An arginine on a β-strand stands out at this site on a phosphoesterase from a Nitrospinota bacterium. Near it lie aromatic side chains, a second strand and a partly hydrophobic helix. The binder was a nanobody, and its structures and their effects on binding were computed estimates, none checked by experiment.

Target, possibly one domain of the protein: MKLGLISDSHDRIPLVEKAVEIFNGANLDAVLHCGDFVSPFSMLPFQRLQTPFYAVFGNNDGEKAGLSKLFKENGWVLNDRPWTLELDGKRIAMLHEPTRMDEIIMKGGLDLIVFGHTHDKYFQRSGETLVVNPGEACGWVKGAASISIVDLEKSENTFINL

Starting nanobody: QVQLQESGGGLVQAGGSLRLSCAASGSSFRLLSVDWDRQAPGKQRELVATISDYLPIIYADSVKGRFTISRDNAKNTVYLQMNSLKPEDTAVYYCNAAAALTEYYQKVYWGQGTQVTVSS

A model of the two together, with the target as the first chain:
């Protein structure tokens, strides 16, 4: 299973557009967004995404009704964090804030934890679980915009600059 | 590529101690995290301990206070000090590591395992 990972896009529409193009070229099973979209308008580029799209709210996502409506209209899935989902037998936890990570990891039964909030790229394995932060897609806080592609079968992660 | 070599396993009496080593070798890599897992006969593989750059060290409840994970970055080596060993600690112990091969590419590597046998 190959997943596209994106977080903390903060209304940076041109970089979201670039991310969607890269994801559509990467033969992915799904794309996951770990929150801090900010406005519903910034999500319009995902209408061209060729995969299923799953997301959680971040701490800066105040337009909850507008975001929820847009996701529903496009057949995308949006939940509050933390959210555990199953895709083709893989168990994935989607966070925004990296709180209680040690408890989540030790509970076990997860193939992947994806989070955002810190704007830092991050990759670790802990037990059976890969832990990834794709970095910030906006590029404003840390000065470098990124997304990632994780391969759960190969236990590989690739960061891609936007 | 990265290779992991475990060492330090063996036979020990209950109450004894062992120190496992996981030495990483290869060209142009940086260790991000290292786990020790174990698998006893007829049981699922379980996390024993993990060490990384940014998260707190994690121990399984069954080994807290008896086992200590540590690292020597200069040698690219991670240790598992196992004290007050019990027969239920008998297992094959594996190290696995997340490593950055470049600034942009990371991969997980697995060791071959080392047997630990604790006699009553």
């Amino acid at each position: 299973m190959k997943l596209g990972l994106i977080s903390d896009s903060h209304d940076r529409i041109p970089l979201v557009e670039k991310a969607v193009e890269i994801f559509n070229g990467a033969n992915l099973d799904a794309v996951l967004h770990c929150g801090d979209f900010v406005s519903p308008f910034s999500m319009l580029p995902f209408q061209r995404l060729q995969t299923p799209f799953y997301a959680v709210f971040g701490n800066n996502d105040g337009e909850k009704a507008g975001l929820s409506k847009l996701f529903k209209e496009n057949g995308w899935v949006l939940n509050d964090r933390p959210w555990t989902l199953e895709l083709d037998g893989k168990r994935i936890a989607m966070l925004h804030e990296p709180t209680r990570m040690d408890e989540i990891i030790m509970k076990g039964g997860l193939d992947l934890i994806v989070f955002g909030h810190t704007h830092d790229k991050y990759f670790q394995r802990s037990g059976e679980t890969l832990v990834v932060n794709p970095g910030e897609a906006c590029g404003w806080v840390k000065g470098a915009a990124s997304i990632s592609i994780v391969d759960l079968e190969k236990s590989e992660n690739t960061f891609i600059n936007l | 590529q990265v290779q992991l070599q475990e060492s330090g396993g063996g036979l020990v009496q209950a109450g004894g101690s062992l120190r496992l080593s996981c030495a990483a070798s290869g060209s142009s890599f940086r260790l991000l995290s290292v786990d020790w897992d174990r698998q006893a006969p007829g049981k699922q593989r379980e996390l024993v301990a993990t060490i990384s750059d940014y998260l707190p060290i994690i121990y399984a409840d069954s080994v807290k206070g008896r086992f200590t994970i540590s690292r020597d970055n200069a040698k690219n080596t991670v240790y598992l000090q196992m004290n007050s060993l019990k027969p239920e600690d008998t297992a094959v112990y594996y190290c696995n590591a997340a490593a950055a091969l470049t600034e942009y590419y990371q991969k997980v590597y697995w060791g071959q395992g080392t047997q630990v046998t604790v006699s009553s």

Numbering is sequential along each chain rather than by an antibody scheme. Every mutation was made in the nanobody, on the running best, which began as the starting design.

## Design 1

D35->E with Y105->S was expected to hurt badly. D35 in CDR1 had hydrogen-bonded to the backbone of target G127, while Y105 in CDR3 lay against target E156 and hydrogen-bonded to it. Serine probably could not reach as far, but the variant could not be placed reliably and was dropped.

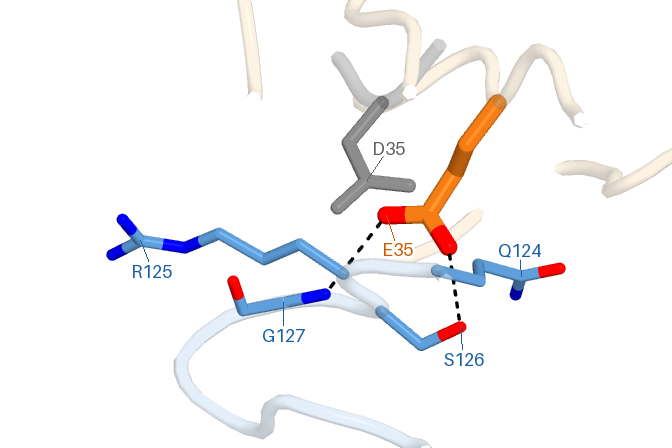
D35->E near target S126 and G127, with the old side chain gray, the new one orange and target residues blue. In every panel, a dashed line is a polar contact in that particular model; the text counts only contacts that most of the models share.

## Design 2

With S33->N and Y105->N, predicted binding was sharply reduced, and the pair was discarded. S33 in CDR1 had touched target Q124 and hydrogen-bonded to the backbone of target R125. No dependable complex emerged; crowding at 33 or losing the ring at 105 could have been responsible.

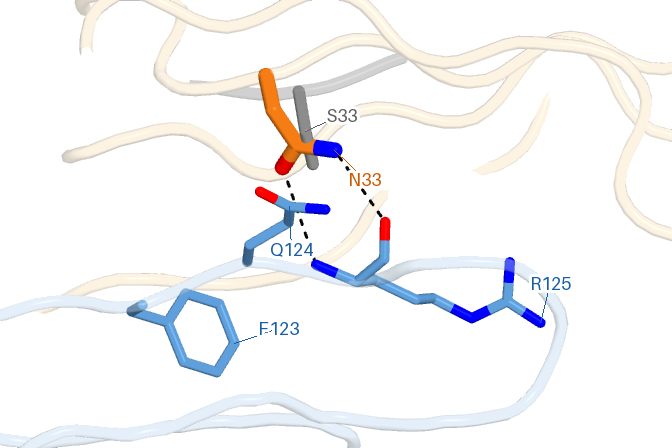
S33->N beside target F123, Q124 and R125.

## Design 3

S52->R and V108->H were predicted to be very harmful and were not kept. S52 in CDR2 had hydrogen-bonded to target Q124. V108 in CDR3 had nestled among target F123, R125 and S155, pairing backbones with the last. Both replacements were bulkier and may not have fitted, though their placement was uncertain.

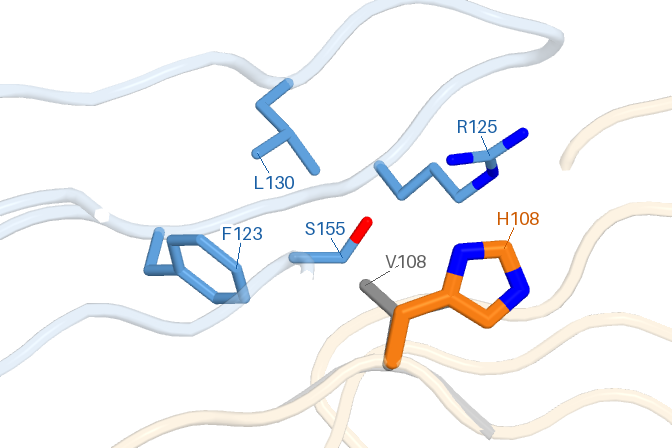
V108->H overlaid on the earlier pose, near target F123, R125 and S155.

## Design 4

D35->E with Y54->F left predicted binding essentially unchanged, so the running best stood. E35 retained the hydrogen bond to target G127. F54 in CDR2 still met target Y122 and added target F115. Glutamate's apparent acceptability here made Y105->S the likelier problem in design 1.

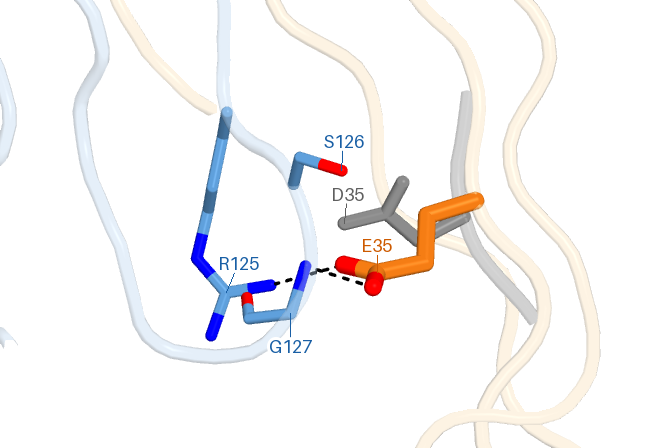
D35->E beside target R125, S126 and G127.

## Design 5

Y59->V and Q106->H were expected to hurt greatly and were set aside. Y59 in CDR2 had only grazed target M106. Q106 in CDR3 had contacted target F123 and F159 and bonded to target N157 through both backbone and side chain. That richer role cast suspicion on histidine, but no trustworthy model confirmed it.

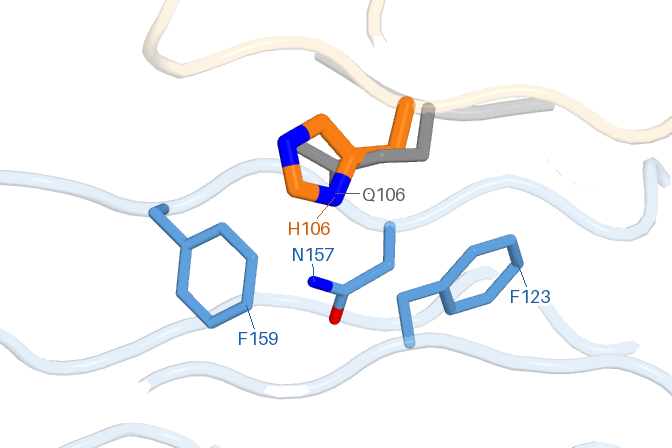
Q106->H near target F123, N157 and F159.

## Design 6

L55->F with Y104->L improved predicted binding and became the running best. In CDR2, L55 had touched target Y122, whereas F55 also reached target P98, M101 and F115, plausibly covering more hydrophobic surface. In CDR3, L104 gave up target N161 but kept its packing and backbone hydrogen bond with target F159. Binder D35 lost contact with target S126.

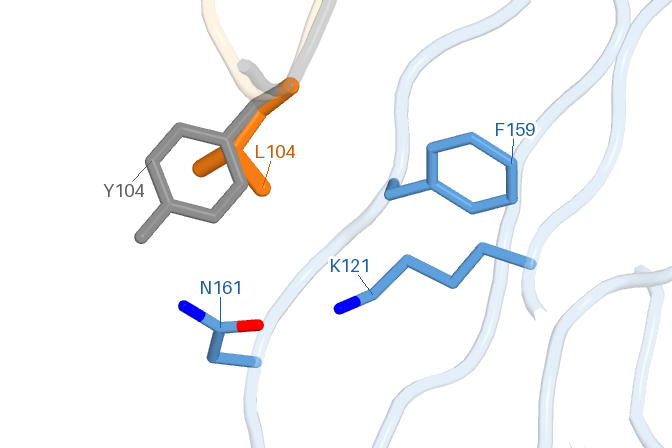
Y104->L near target F159 and N161.

## Design 7

Y54->L and Q106->N were predicted to be helpful, and both were carried forward. L54 stayed against target Y122, without the hydrogen bond tyrosine had by then formed to target T118. The shorter N106 left target F159 but preserved the bonds to target N157. Binder D35 regained target S126. These contacts did not readily explain the gain.

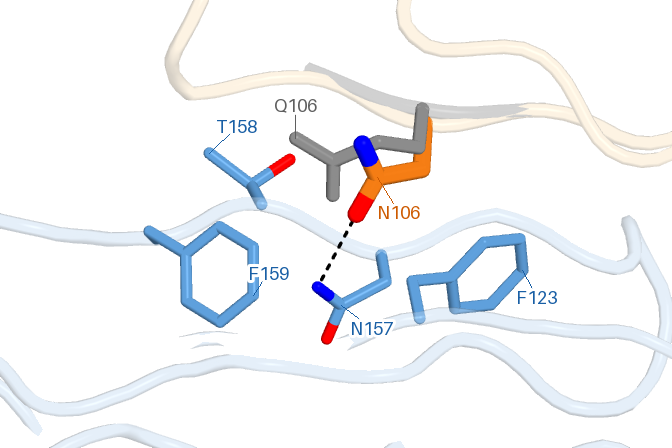
Q106->N beside target F123, N157 and F159.

## Design 8

Predicted binding was greatly reduced by S33->K and I58->F, which were rejected. I58 in CDR2 had rested on target helix residues D102, I105 and M106. The new arrangement was unresolved, but phenylalanine may have crowded the helix, or lysine may have sat poorly near positively charged target R125.

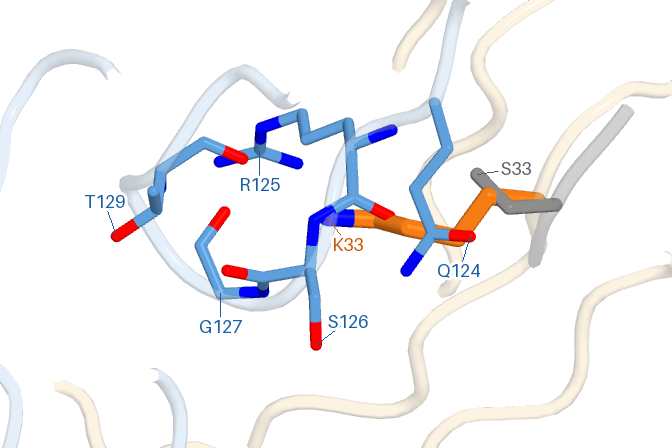
S33->K overlaid on the earlier pose, near target Q124, R125 and S126.

## Design 9

L104->F with N106->S was expected to hurt substantially, and neither was retained. F104 kept target F159 and added target N161. S106 held the backbone bond to target N157 but lost the side-chain one, and binder K107 lost its salt bridge to target E156. The polar losses may have outweighed the extra packing.

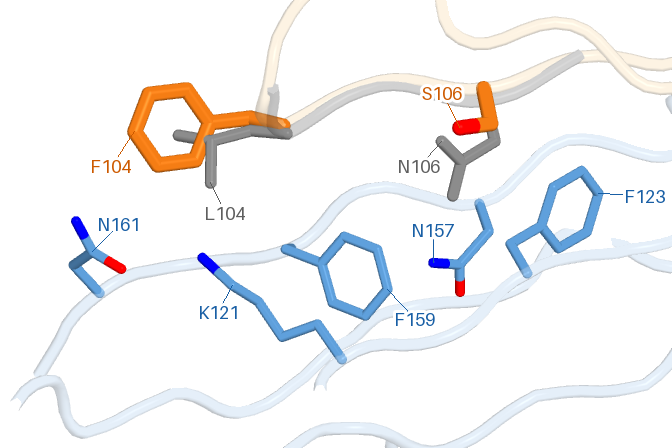
L104->F and N106->S near target F123, N157, F159 and N161.

## Design 10

F55->W and V108->D were predicted to be highly harmful, leaving the running best in place. F55 had been lying among target M101, F115, Y122 and Q124, where tryptophan might have been too large. Aspartate put a charge into valine's contact with target F123. Without a credible complex, neither explanation could be checked.

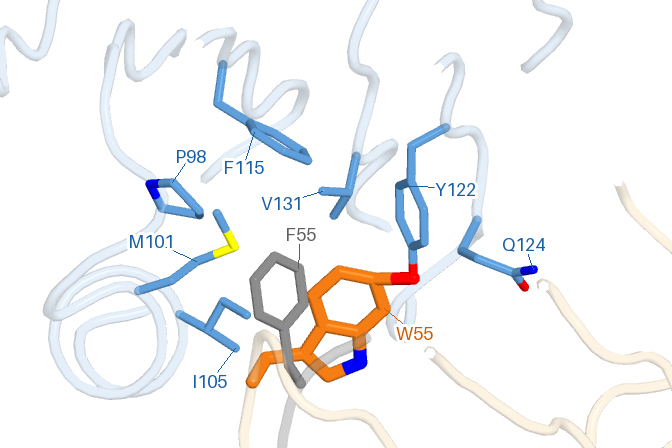
F55->W among target M101, F115, Y122 and Q124.

## Design 11

L104->S with N106->L strongly reduced predicted binding and was abandoned. Serine offered little surface to target F159, and leucine's side chain could not hydrogen-bond to target N157. Either might have loosened the pairing of CDR3 with that strand, although the binding geometry was unclear.

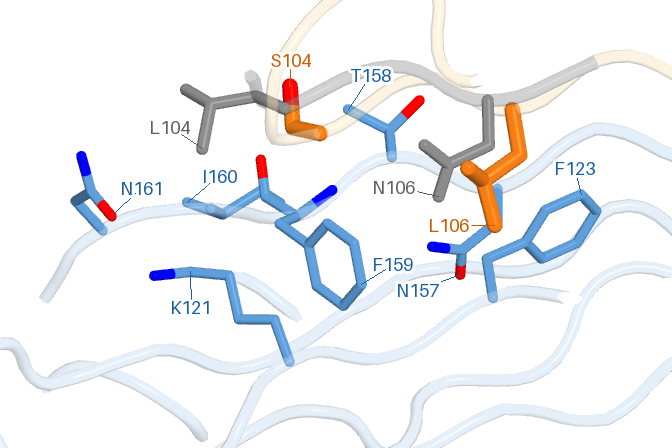
N106->L and L104->S overlaid on the earlier pose, near target N157 and F159.

## Design 12

I58->R and L104->D were expected to hurt severely and went no further. Each put a charge where a hydrophobic side chain had met the target, at I105 and M106 for the first and F159 for the second. Burying charge is costly, which may explain why no convincing fit appeared.

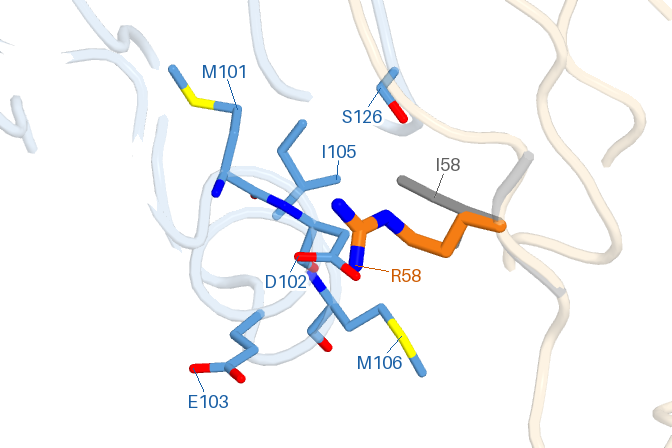
I58->R overlaid on the earlier pose, near target D102, I105 and M106.

## Design 13

S33->D with N106->V was predicted to be very harmful and was discarded, with no reliable structure to inspect. Aspartate might have been too bulky for serine's place beside the backbone of target R125, despite the complementary charge. Valine removed the amide that had bonded to target N157.

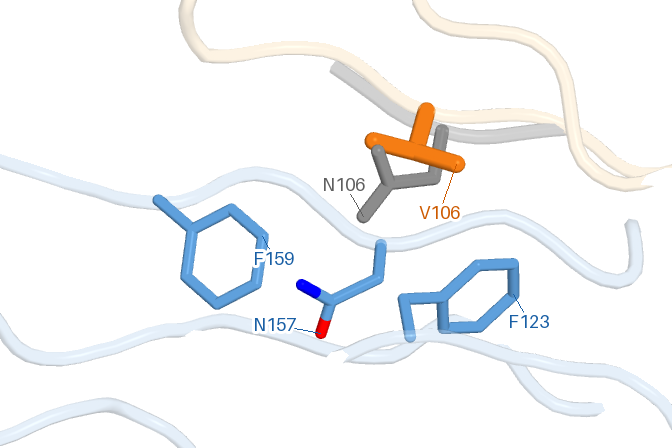
N106->V near target F123, N157 and F159.

## Design 14

Under D35->Q and V108->Y, predicted binding was much reduced, so neither stayed. In the running best, D35 formed a salt bridge with target R125, which neutral glutamine could not reproduce. Tyrosine may also have overfilled valine's niche beside target F123. The variant's position on the target remained doubtful.

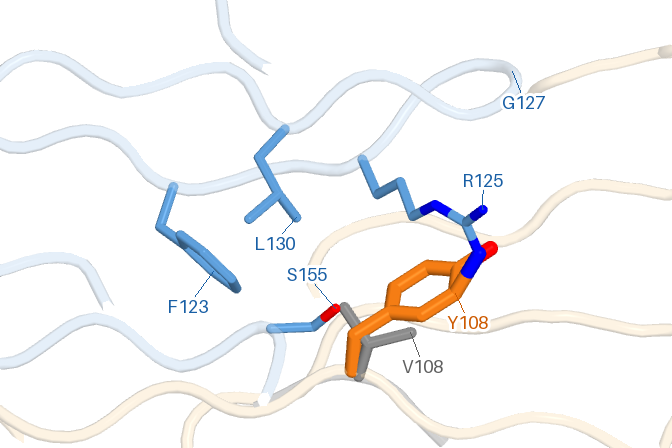
V108->Y near target F123, R125 and S155.

## Design 15

L54->R with L104->Y was expected to hurt considerably and was dropped, yielding no well-defined complex. Tyrosine at 104 had fitted against target F159 in the starting design. Suspicion therefore fell more on arginine, which brought a charge to leucine's contact with target Y122.

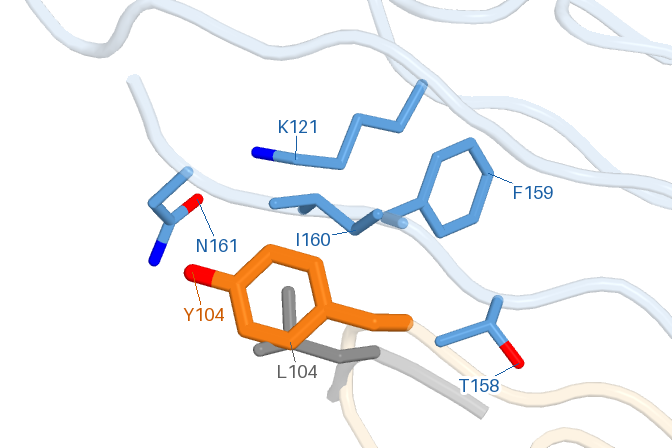
L104->Y overlaid on the earlier pose, near target F159 and N161.

## Design 16

L32->G and N96->P greatly improved predicted binding, giving a new running best. G32 in CDR1 gave up leucine's contact with target F123, while P96 in CDR3 stayed against target R125. Elsewhere, binder D35 and L47 gained backbone-involving hydrogen bonds with target E128, though binder D37 came near its like charge. Binder F55 left target Y122, and binder N106 lost its side-chain bond to target N157.

Glycine frees a backbone and proline restrains it, so the pair may have let the nanobody settle differently. Neither could be credited alone.

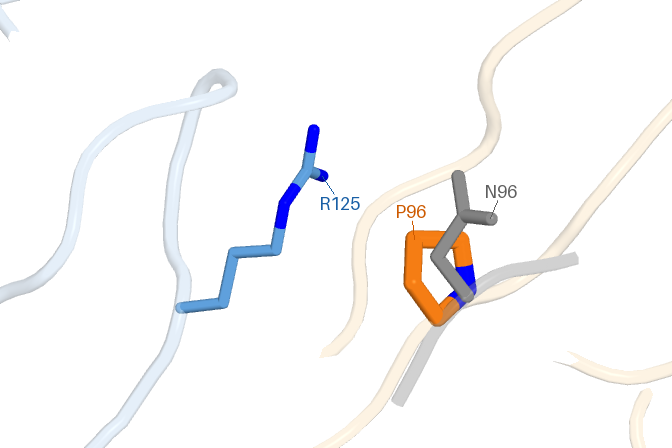
N96->P beside target R125.

## Design 17

F55->L with P96->G was predicted to be strongly harmful and was not adopted. F55 had shifted onto target M101, D102, I105 and S126, where leucine would offer less surface. Glycine removed proline's rigidity and its ring against target R125. Both explanations were tentative, since the variant found no settled placement.

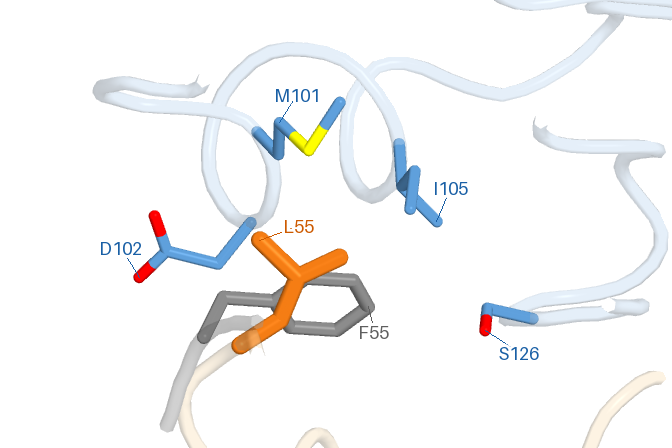
F55->L overlaid on the earlier pose, near target M101, D102, I105 and S126.

## Design 18

Y105->F and V108->T markedly reduced predicted binding and were rejected. Phenylalanine lacked the hydroxyl for bonding to target E156, while threonine introduced one beside target F123. Shapes barely changed, suggesting that polarity mattered, though the complex could not be modeled with confidence.

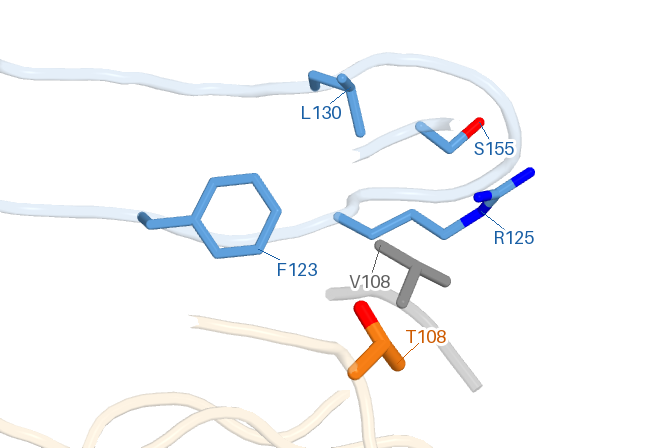
V108->T near target F123, R125 and S155.

## What the target wants

Design 16 was the best overall, with far better predicted binding than the start and a confidently modeled interface. It carried L32->G, Y54->L, L55->F, N96->P, Y104->L and Q106->N.

Final nanobody: QVQLQESGGGLVQAGGSLRLSCAASGSSFRLGSVDWDRQAPGKQRELVATISDLFPIIYADSVKGRFTISRDNAKNTVYLQMNSLKPEDTAVYYCPAAAALTELYNKVYWGQGTQVTVSS

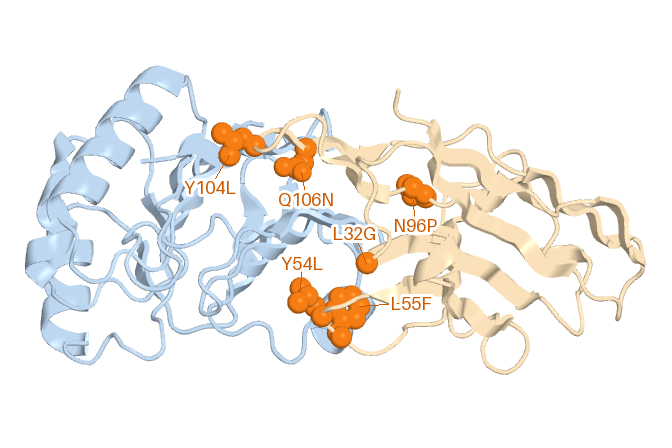
The final complex, with the target pale blue, the binder pale orange and side chains that differ from the start as orange spheres.

The predictions favored a CDR3 whose backbone paired with target S155, N157 and F159 through binder positions 108, 106 and 104. They preferred compact, nonpolar valine at 108, an amide at 106, leucine at 104, and tyrosine at 105 to hydrogen-bond with target E156.

Around target R125, they favored a small serine at binder position 33, an acid at 35, and glycine at 32 together with proline at 96. Binder D37 added a salt bridge to that arginine, and framework W110 lay against it. In CDR2, hydrophobic L54, F55 and I58 covered the target's surface from Y122 and F115 to M101, I105 and M106.

The models argued against charges at binder positions 54, 58, 104 and 108, extra bulk at 33, 52 or 108, and losing the tyrosine at 105 or the amide at 106. Because mutations always came in pairs, each single-position preference remained an inference.